Mutating a Minibinder Against an ArsR Family Regulator

The target is an ArsR family transcriptional regulator from Thermoprotei.

Target sequence: MMDEVREIFAKEHFSEKHKIMADILRVLCLTYGRLWLSELVGEVNAFRRTLGEFEELSFDKALKSIEELEKMGIVSSERRIRSSFISKSGIPDILVNLNNRSSVLTVVFSDEKYVRYIRLREKAFRELKK

Starting binder sequence: MDKDAFELVKKYFELRRKYGKLSEEAVMRVAAAALLKLLNNGEEEEADEIADYAFDMMPELTREMLEN

A model of the two together, with the target as the first chain:
């Protein structure tokens, strides 16, 4: 499992598919292993923007990447209805869960982009406290 | 070292939580190093315990950072 996760991060510079999968795993770690797919798209785009990347992830590409990560056993997904103030009957969505926390955390916690994001976030928090 | 890996992770998380001295990066590096060593040695159950501890403690560390 850890070797499969490492391969995703090793290939992200050569493959859009692997870049999207890596960014998904990064934001899942930021959200403690669980996130709605609709929120995940937004969190990936926010993560990218914070690091100076402007290429936006589409919902369709995120869904395909989640399906591939699920085939690998790295995540699980569940179709559910989530609450929405726009629709009283709720909105259909996909709840994504991180399955293999130890392998993913091992790779993500030492990942250069993730560490850089954490440094930027911690610096911003310190400025708010001044 | 292996049986002490989890205790070292706990020590770093506690130092950050109580005293705010260590960066989040420093805590992440200790956790990643412990996880890597345990997984490479095939000690998956202990690695899972550290990962679960990290995810249980990360929301608390973030909340305290926003308040401190």
């Amino acid at each position: 499992m850890m070797d499969e996760v490492r391969e995703i991060f090793a290939k992200e510079h050569f493959s859009e598919k692997h870049k999207i999968m890596a960014d998904i795993l990064r934001v899942l770690c930021l959200t403690y292993g669980r996130l709605w797919l609709s929120e995940l798209v937004g969190e990936v785009n926010a993560f990218r923007r914070t690091l100076g990347e402007f290429e936006e992830l589409s919902f369709d590409k995120a869904l395909k990447s989640i399906e591939e990560l699920e085939k690998m056993g790295i995540v699980s997904s569940e179709r559910r209805i989530r609450s929405s103030f726009i629709s009283k009957s709720g909105i259909p969505d996909i709840l994504v869960n991180l399955n293999n926390r130890s392998s993913v955390l091992t790779v993500v916690f030492s990942d250069e982009k993730y560490v850089r994001y954490i440094r930027l976030r911690e610096k911003a928090f310190r400025e708010l406290k001044k | 070292m292996d049986k002490d890996a989890f205790e070292l992770v706990k020590k770093y998380f506690e130092l950050r939580r109580k005293y705010g001295k260590l960066s989040e990066e420093a805590v992440m590096r200790v956790a990643a190093a412990a996880l890597l060593k345990l997984l490479n040695n095939g000690e998956e159950e202990e690695a899972d315990e550290i990962a679960d501890y990290a995810f249980d403690m990360m929301p608390e560390l973030t909340r305290e950072m926003l308040e401190n």

All structures and binding outcomes described here are computed predictions, and none comes from an assay.

The first variant, R16V+S23T, is a predicted improvement on the starting binder. In helix 1, Val16 gives up the salt bridge that Arg16 makes with target Glu122, while loop residue Thr23 only grazes that glutamate, as serine does. Binder Met28 gains contact with target Val115, but these changes do not clearly explain the benefit. The variant becomes the parent sequence, on which further mutations are made.

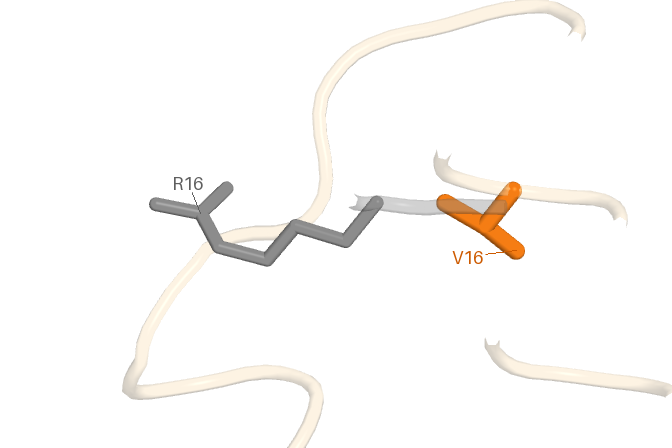
R16V with the old binder laid onto the new pose, the old side chain gray and the new orange; target residues, blue in the close-ups, are too distant to appear. In every panel, a dashed line is a polar contact in that particular model; the text follows the consensus of the predictions, so the two can differ.

With M28F, predicted binding is far looser than for the parent sequence. Met28, in helix 2, nestles among target Phe109, Tyr114, Val115 and Ile118, whereas the phenylalanine variant has no reliable bound structure. A flexible chain can probably follow this hydrophobic surface where a rigid ring cannot. Methionine stays.

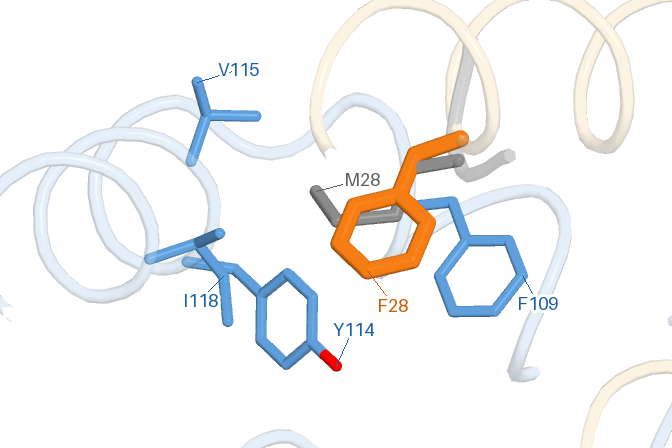
M28F beside target Phe109, Tyr114, Val115 and Ile118.

In silico, M28L+L35H+D52S should lower affinity sharply. No convincing complex emerges, and the variant is dropped. It branches the side chain at 28, puts a polar ring where Leu35 of helix 2 meets target Ser102, Leu105 and Thr106, and removes the salt bridge from Asp52 of helix 3 to target Arg101. Any of these could be responsible.

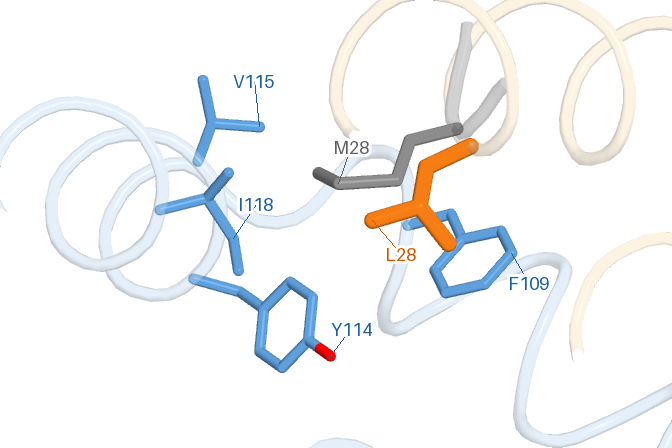
M28L laid onto the earlier design's pose, with target Phe109, Tyr114, Val115 and Ile118.

The expectation for M28I+L35H+M58A is that it greatly weakens binding. Besides altering the same hydrophobic positions in helix 2, it shortens Met58, which lies against target Tyr32 and Phe109. The binder again cannot be placed with confidence, and the parent sequence stands. Because His35 accompanies both Leu28 and Ile28, neither can be judged alone.

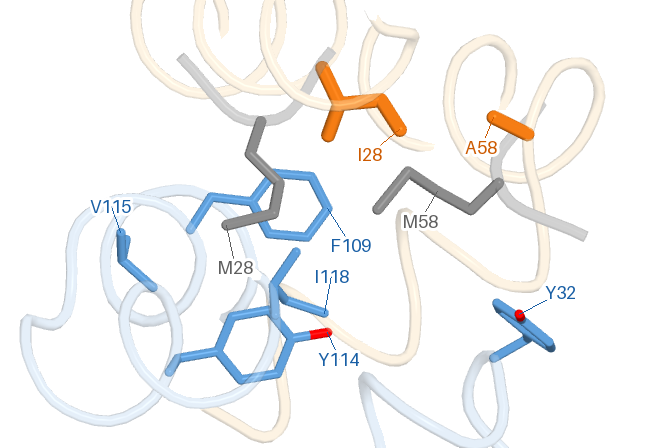
M28I and M58A laid onto the earlier design's pose, with target Tyr32, Phe109, Tyr114, Val115 and Ile118.

Given L35M+F55W+M65I, the binder is predicted to bind more readily. Met35 keeps the contacts of leucine and also reaches target Phe109. In helix 3, Trp55 retains target Tyr32, Leu98, Arg101 and Leu105 while exchanging Cys29 for Gly33. Ile65 adds target Arg126 to Glu122 and Phe125, but loses a backbone hydrogen bond to Lys129. Binder Asp48 also gains a salt bridge to target Arg101. Fuller packing plausibly helps, and all three mutations are carried forward.

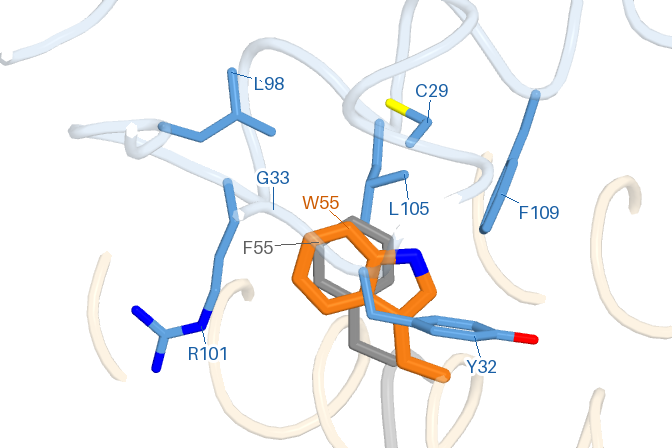
F55W among target Cys29, Tyr32, Gly33, Leu98, Arg101, Leu105 and Phe109.

If the binder undergoes T23V+L36Y+A54G, its complex is expected to form far less readily. No dependable pose is found, and the variant is discarded. Tyrosine may be too bulky where Leu36 meets target Met2 and Thr106, and glycine may loosen helix 3 where Ala54 skims target Phe109. Val23 also removes a loop hydroxyl, so the cause remains open.

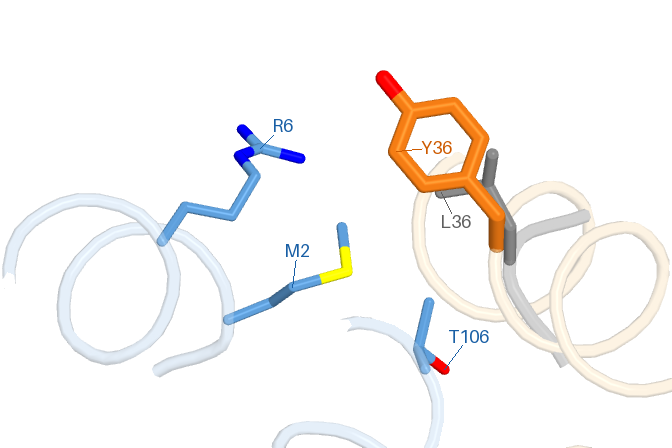
L36Y near target Met2, Arg6 and Thr106.

M35L+D52G is a predicted regression from the parent sequence. Leu35 falls short of target Phe109, and Gly52 loses the packing and salt bridge that aspartate offers target Arg101. Binder Asp48 trades its side-chain hydrogen bonds with target Ser102 for backbone ones. Lost packing and lost charge pairing could both contribute, and neither mutation is kept.

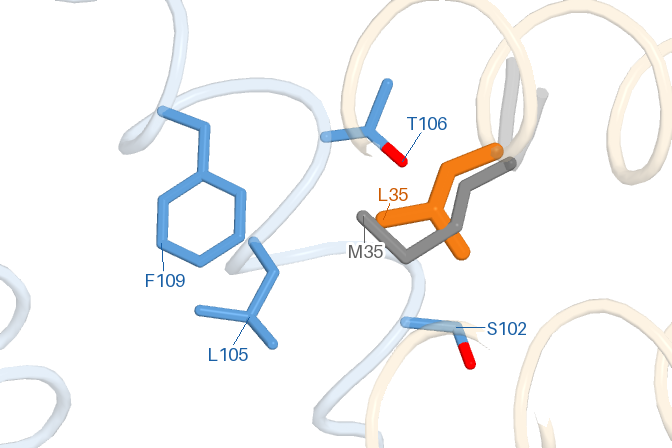
M35L beside target Ser102, Leu105, Thr106 and Phe109.

For M28F+E44L+L66F, the forecast is much looser binding, with no trustworthy pose. Leu44 cannot make the side-chain hydrogen bond from Glu44 to target Asn100, and Phe66 enlarges a leucine that rests on target Phe125. Since Phe28 is already very unfavorable alone, this rejected variant says little about the other two.

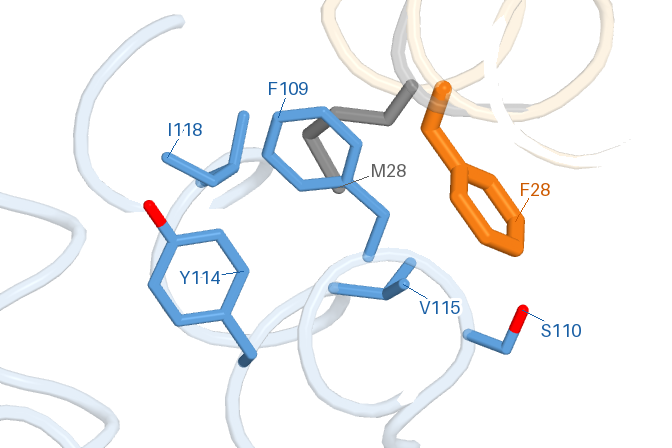
M28F laid onto the earlier design's pose, with target Phe109, Ser110, Tyr114, Val115 and Ile118.

By calculation, I65M should not appreciably alter affinity. Methionine keeps target Glu122 and Phe125, and exchanges packing against Arg126 for the backbone hydrogen bond to Lys129. Ile65 is retained, but the tie suggests that the earlier gain from L35M+F55W+M65I owes more to position 35, position 55 or both.

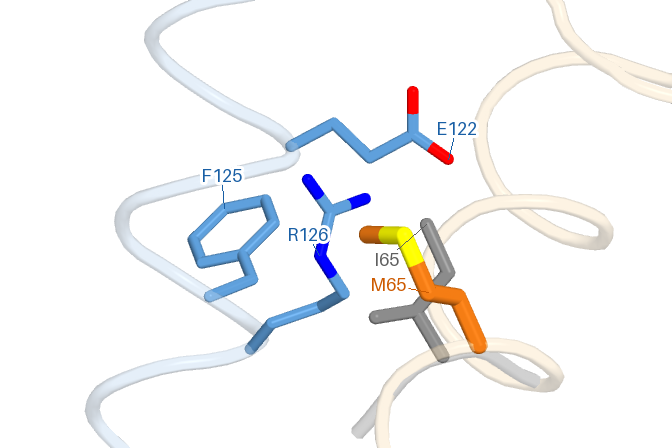
I65M near target Glu122, Phe125 and Arg126.

The prediction for M35L+L66N is that it weakens binding severely. Leu35 loses target Phe109 and Ser102, while Asn66 replaces packing on target Phe125 with a backbone hydrogen bond to Lys129. The salt bridge from binder Asp48 to target Arg101 also disappears. A polar amide is probably a poor substitute for leucine against an aromatic ring, although its effect is not isolated. The parent sequence is unchanged.

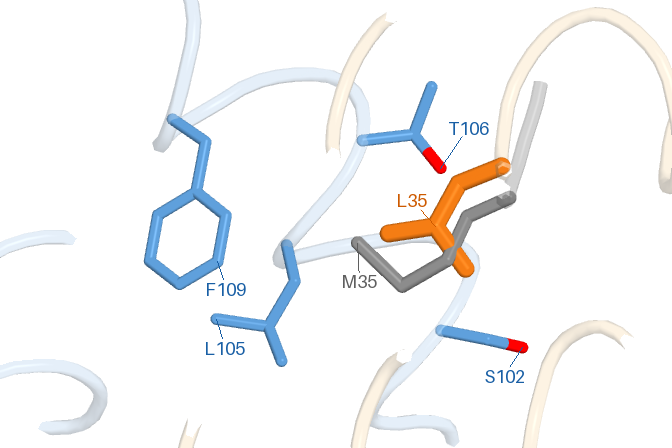
M35L with target Ser102, Leu105, Thr106 and Phe109.

Carrying E24H, the binder is expected to engage the target more readily. In helix 2, Glu24 touches target Ile118 and forms a salt bridge with Arg121. Histidine gives up the bridge but keeps Ile118, and it both packs against and hydrogen bonds to target Glu122. A ring that can donate a hydrogen bond likely suits this acidic neighbor better than another carboxylate does. Elsewhere, binder Trp55 gains a hydrogen bond to the backbone of target Cys29. His24 joins the parent sequence.

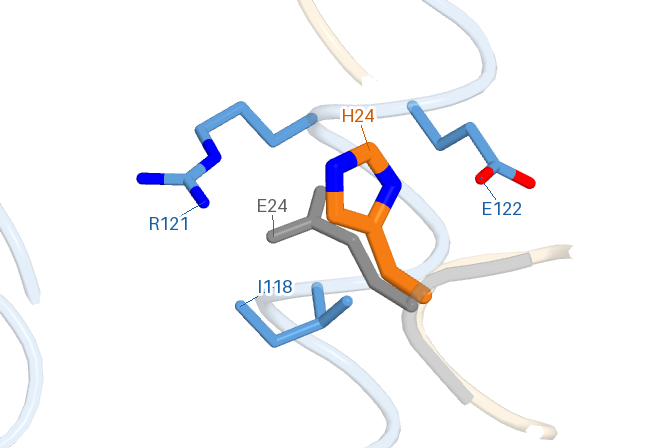
E24H beside target Ile118, Arg121 and Glu122.

If L39F+E44K+I65L is introduced, the modelled complex forms less readily. Phe39 adds target Ser103 to its contacts with Met2 and Ser102, Lys44 loses the hydrogen bond to target Asn100, and Leu65 keeps the same partners as isoleucine. Binder Asp48 loses its packing and salt bridge with target Arg101, so the changes may disturb this end of the interface. The variant is set aside.

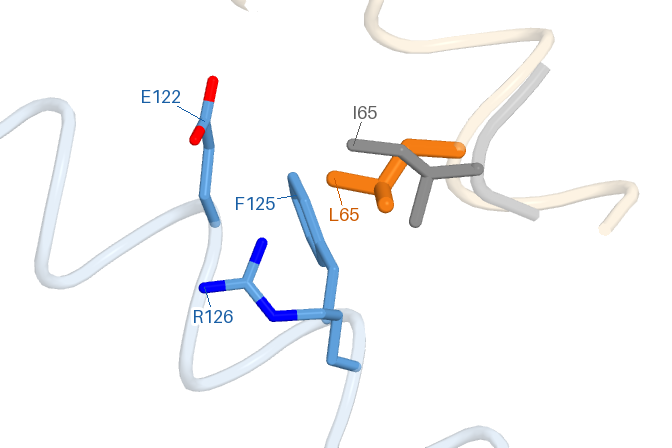
I65L near target Glu122, Phe125 and Arg126.

E25Y+A51W is, by prediction, a large step down from the parent sequence. Tyr25 removes the charge that pairs Glu25 with target Arg119, beside Val115, and Trp51 puts a large ring where alanine sits against target Ser102. Lost attraction or crowding could account for the absence of a credible complex. Neither mutation is adopted.

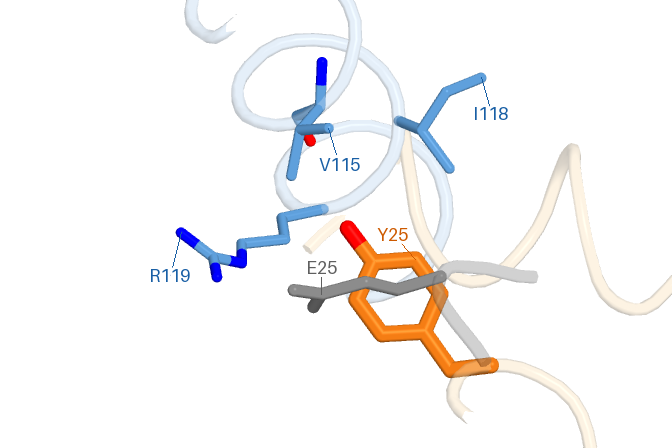
E25Y laid onto the earlier design's pose, with target Val115, Ile118 and Arg119.

With W55M+P59A+I65L, predicted binding is about indistinguishable from that of the parent sequence. Met55 loses target Gly33 and the hydrogen bond to Cys29, but still covers Tyr32, Arg101 and Leu105. Ala59 touches target Tyr32 as proline does, and Leu65 loses target Glu122. Binder Met35 slips from target Phe109 and Asp48 loses its salt bridge, perhaps offset as binder Ala51 meets target Arg101 and Thr62 hydrogen bonds to target Arg121. The parent sequence is kept.

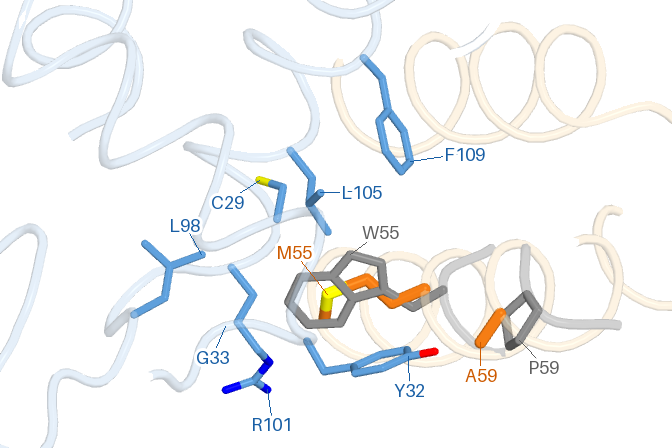
W55M and P59A with target Cys29, Tyr32, Gly33, Leu98, Arg101, Leu105 and Phe109.

In silico, D4E+E44K+P59G should raise affinity. Residue 4, in helix 1, has no lasting target contact in either form. Lys44 surrenders the hydrogen bond to target Asn100, and Gly59 only brushes target Tyr32, where proline packs. Binder Leu66 gains a backbone hydrogen bond to target Lys129, but the contacts offer little explanation, and Lys44 has also appeared in a less favorable variant. All three mutations enter the parent sequence.

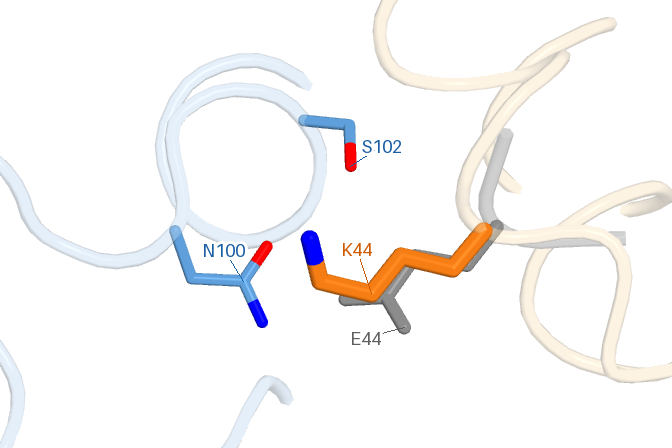
E44K near target Asn100 and Ser102.

The expectation for A54L is that it weakens binding greatly. Leucine packs against target Phe109, which alanine only skims, so the contacts alone do not explain the loss. The larger side chain may crowd a region already occupied by binder Met28, Ala31 and Met35. Alanine is retained.

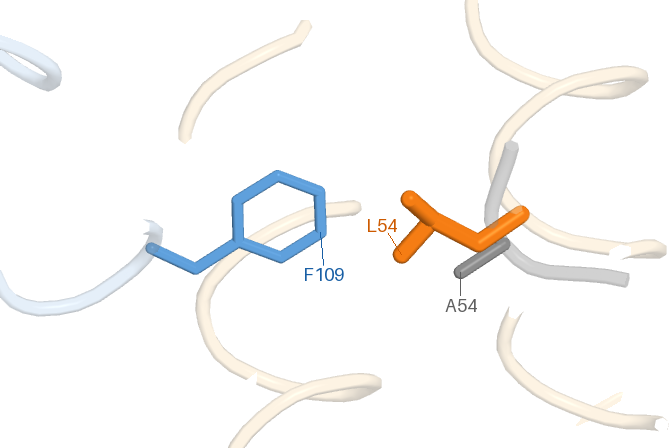
A54L beside target Phe109.

After W55Y, the binder is predicted to bind less readily. Tyrosine keeps target Tyr32, Leu105 and the hydrogen bond to Cys29, and packs on that cysteine, but loses Gly33, Leu98 and Arg101. Binder Asp48 also loses its hold on target Arg101. Phenylalanine, tryptophan and methionine all reach this arginine, which suggests that covering it matters more than the hydrogen bond. Trp55 stays.

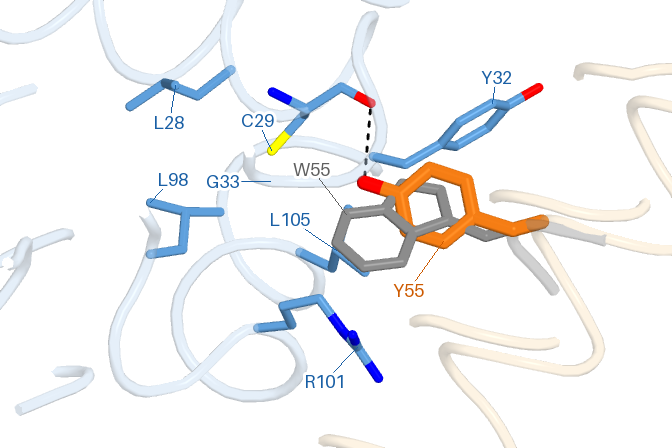
W55Y among target Leu28, Cys29, Tyr32, Gly33, Leu98, Arg101 and Leu105.

The best design overall carries D4E+R16V+S23T+E24H+L35M+E44K+F55W+P59G+M65I. It is predicted to bind far better than the starting binder, through a confidently modelled interface.

Final binder sequence: MDKEAFELVKKYFELVRKYGKLTHEAVMRVAAAAMLKLLNNGEKEEADEIADYAWDMMGELTREILEN

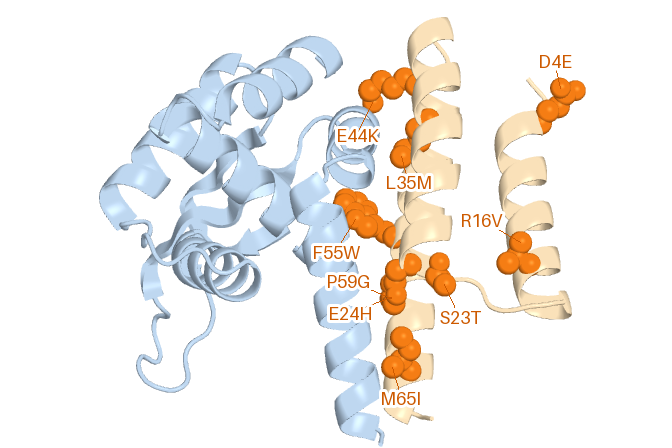
The final complex, with the target pale blue, the binder pale orange and side chains that differ from the start as orange spheres.

For this target, the predictions favor a closely fitted hydrophobic face on binder helices 2 and 3. Position 28 suits flexible methionine against target Phe109, Tyr114, Val115 and Ile118. Position 55 suits tryptophan spanning target Tyr32, Arg101 and Leu105, with methionine tolerated in one combination. On evidence from combined mutations, the predictions also prefer methionine at 35, leucines at 36 and 39 against target Met2, and leucine at 66 against target Phe125. Position 65 accepts either isoleucine or methionine.

Around this core, the predictions favor histidine at 24, facing target Glu122. The best design also keeps Glu25 paired with target Arg119, and Asp48 and Asp52 with target Arg101, although none is tested alone. The clearest things to avoid are phenylalanine at 28, leucine in place of the small Ala54, and tyrosine at 55. Large rings at 36 or 51, glycine at 52 or 54, and polar residues at 35 or 66 are also suspect, but appear only alongside other mutations.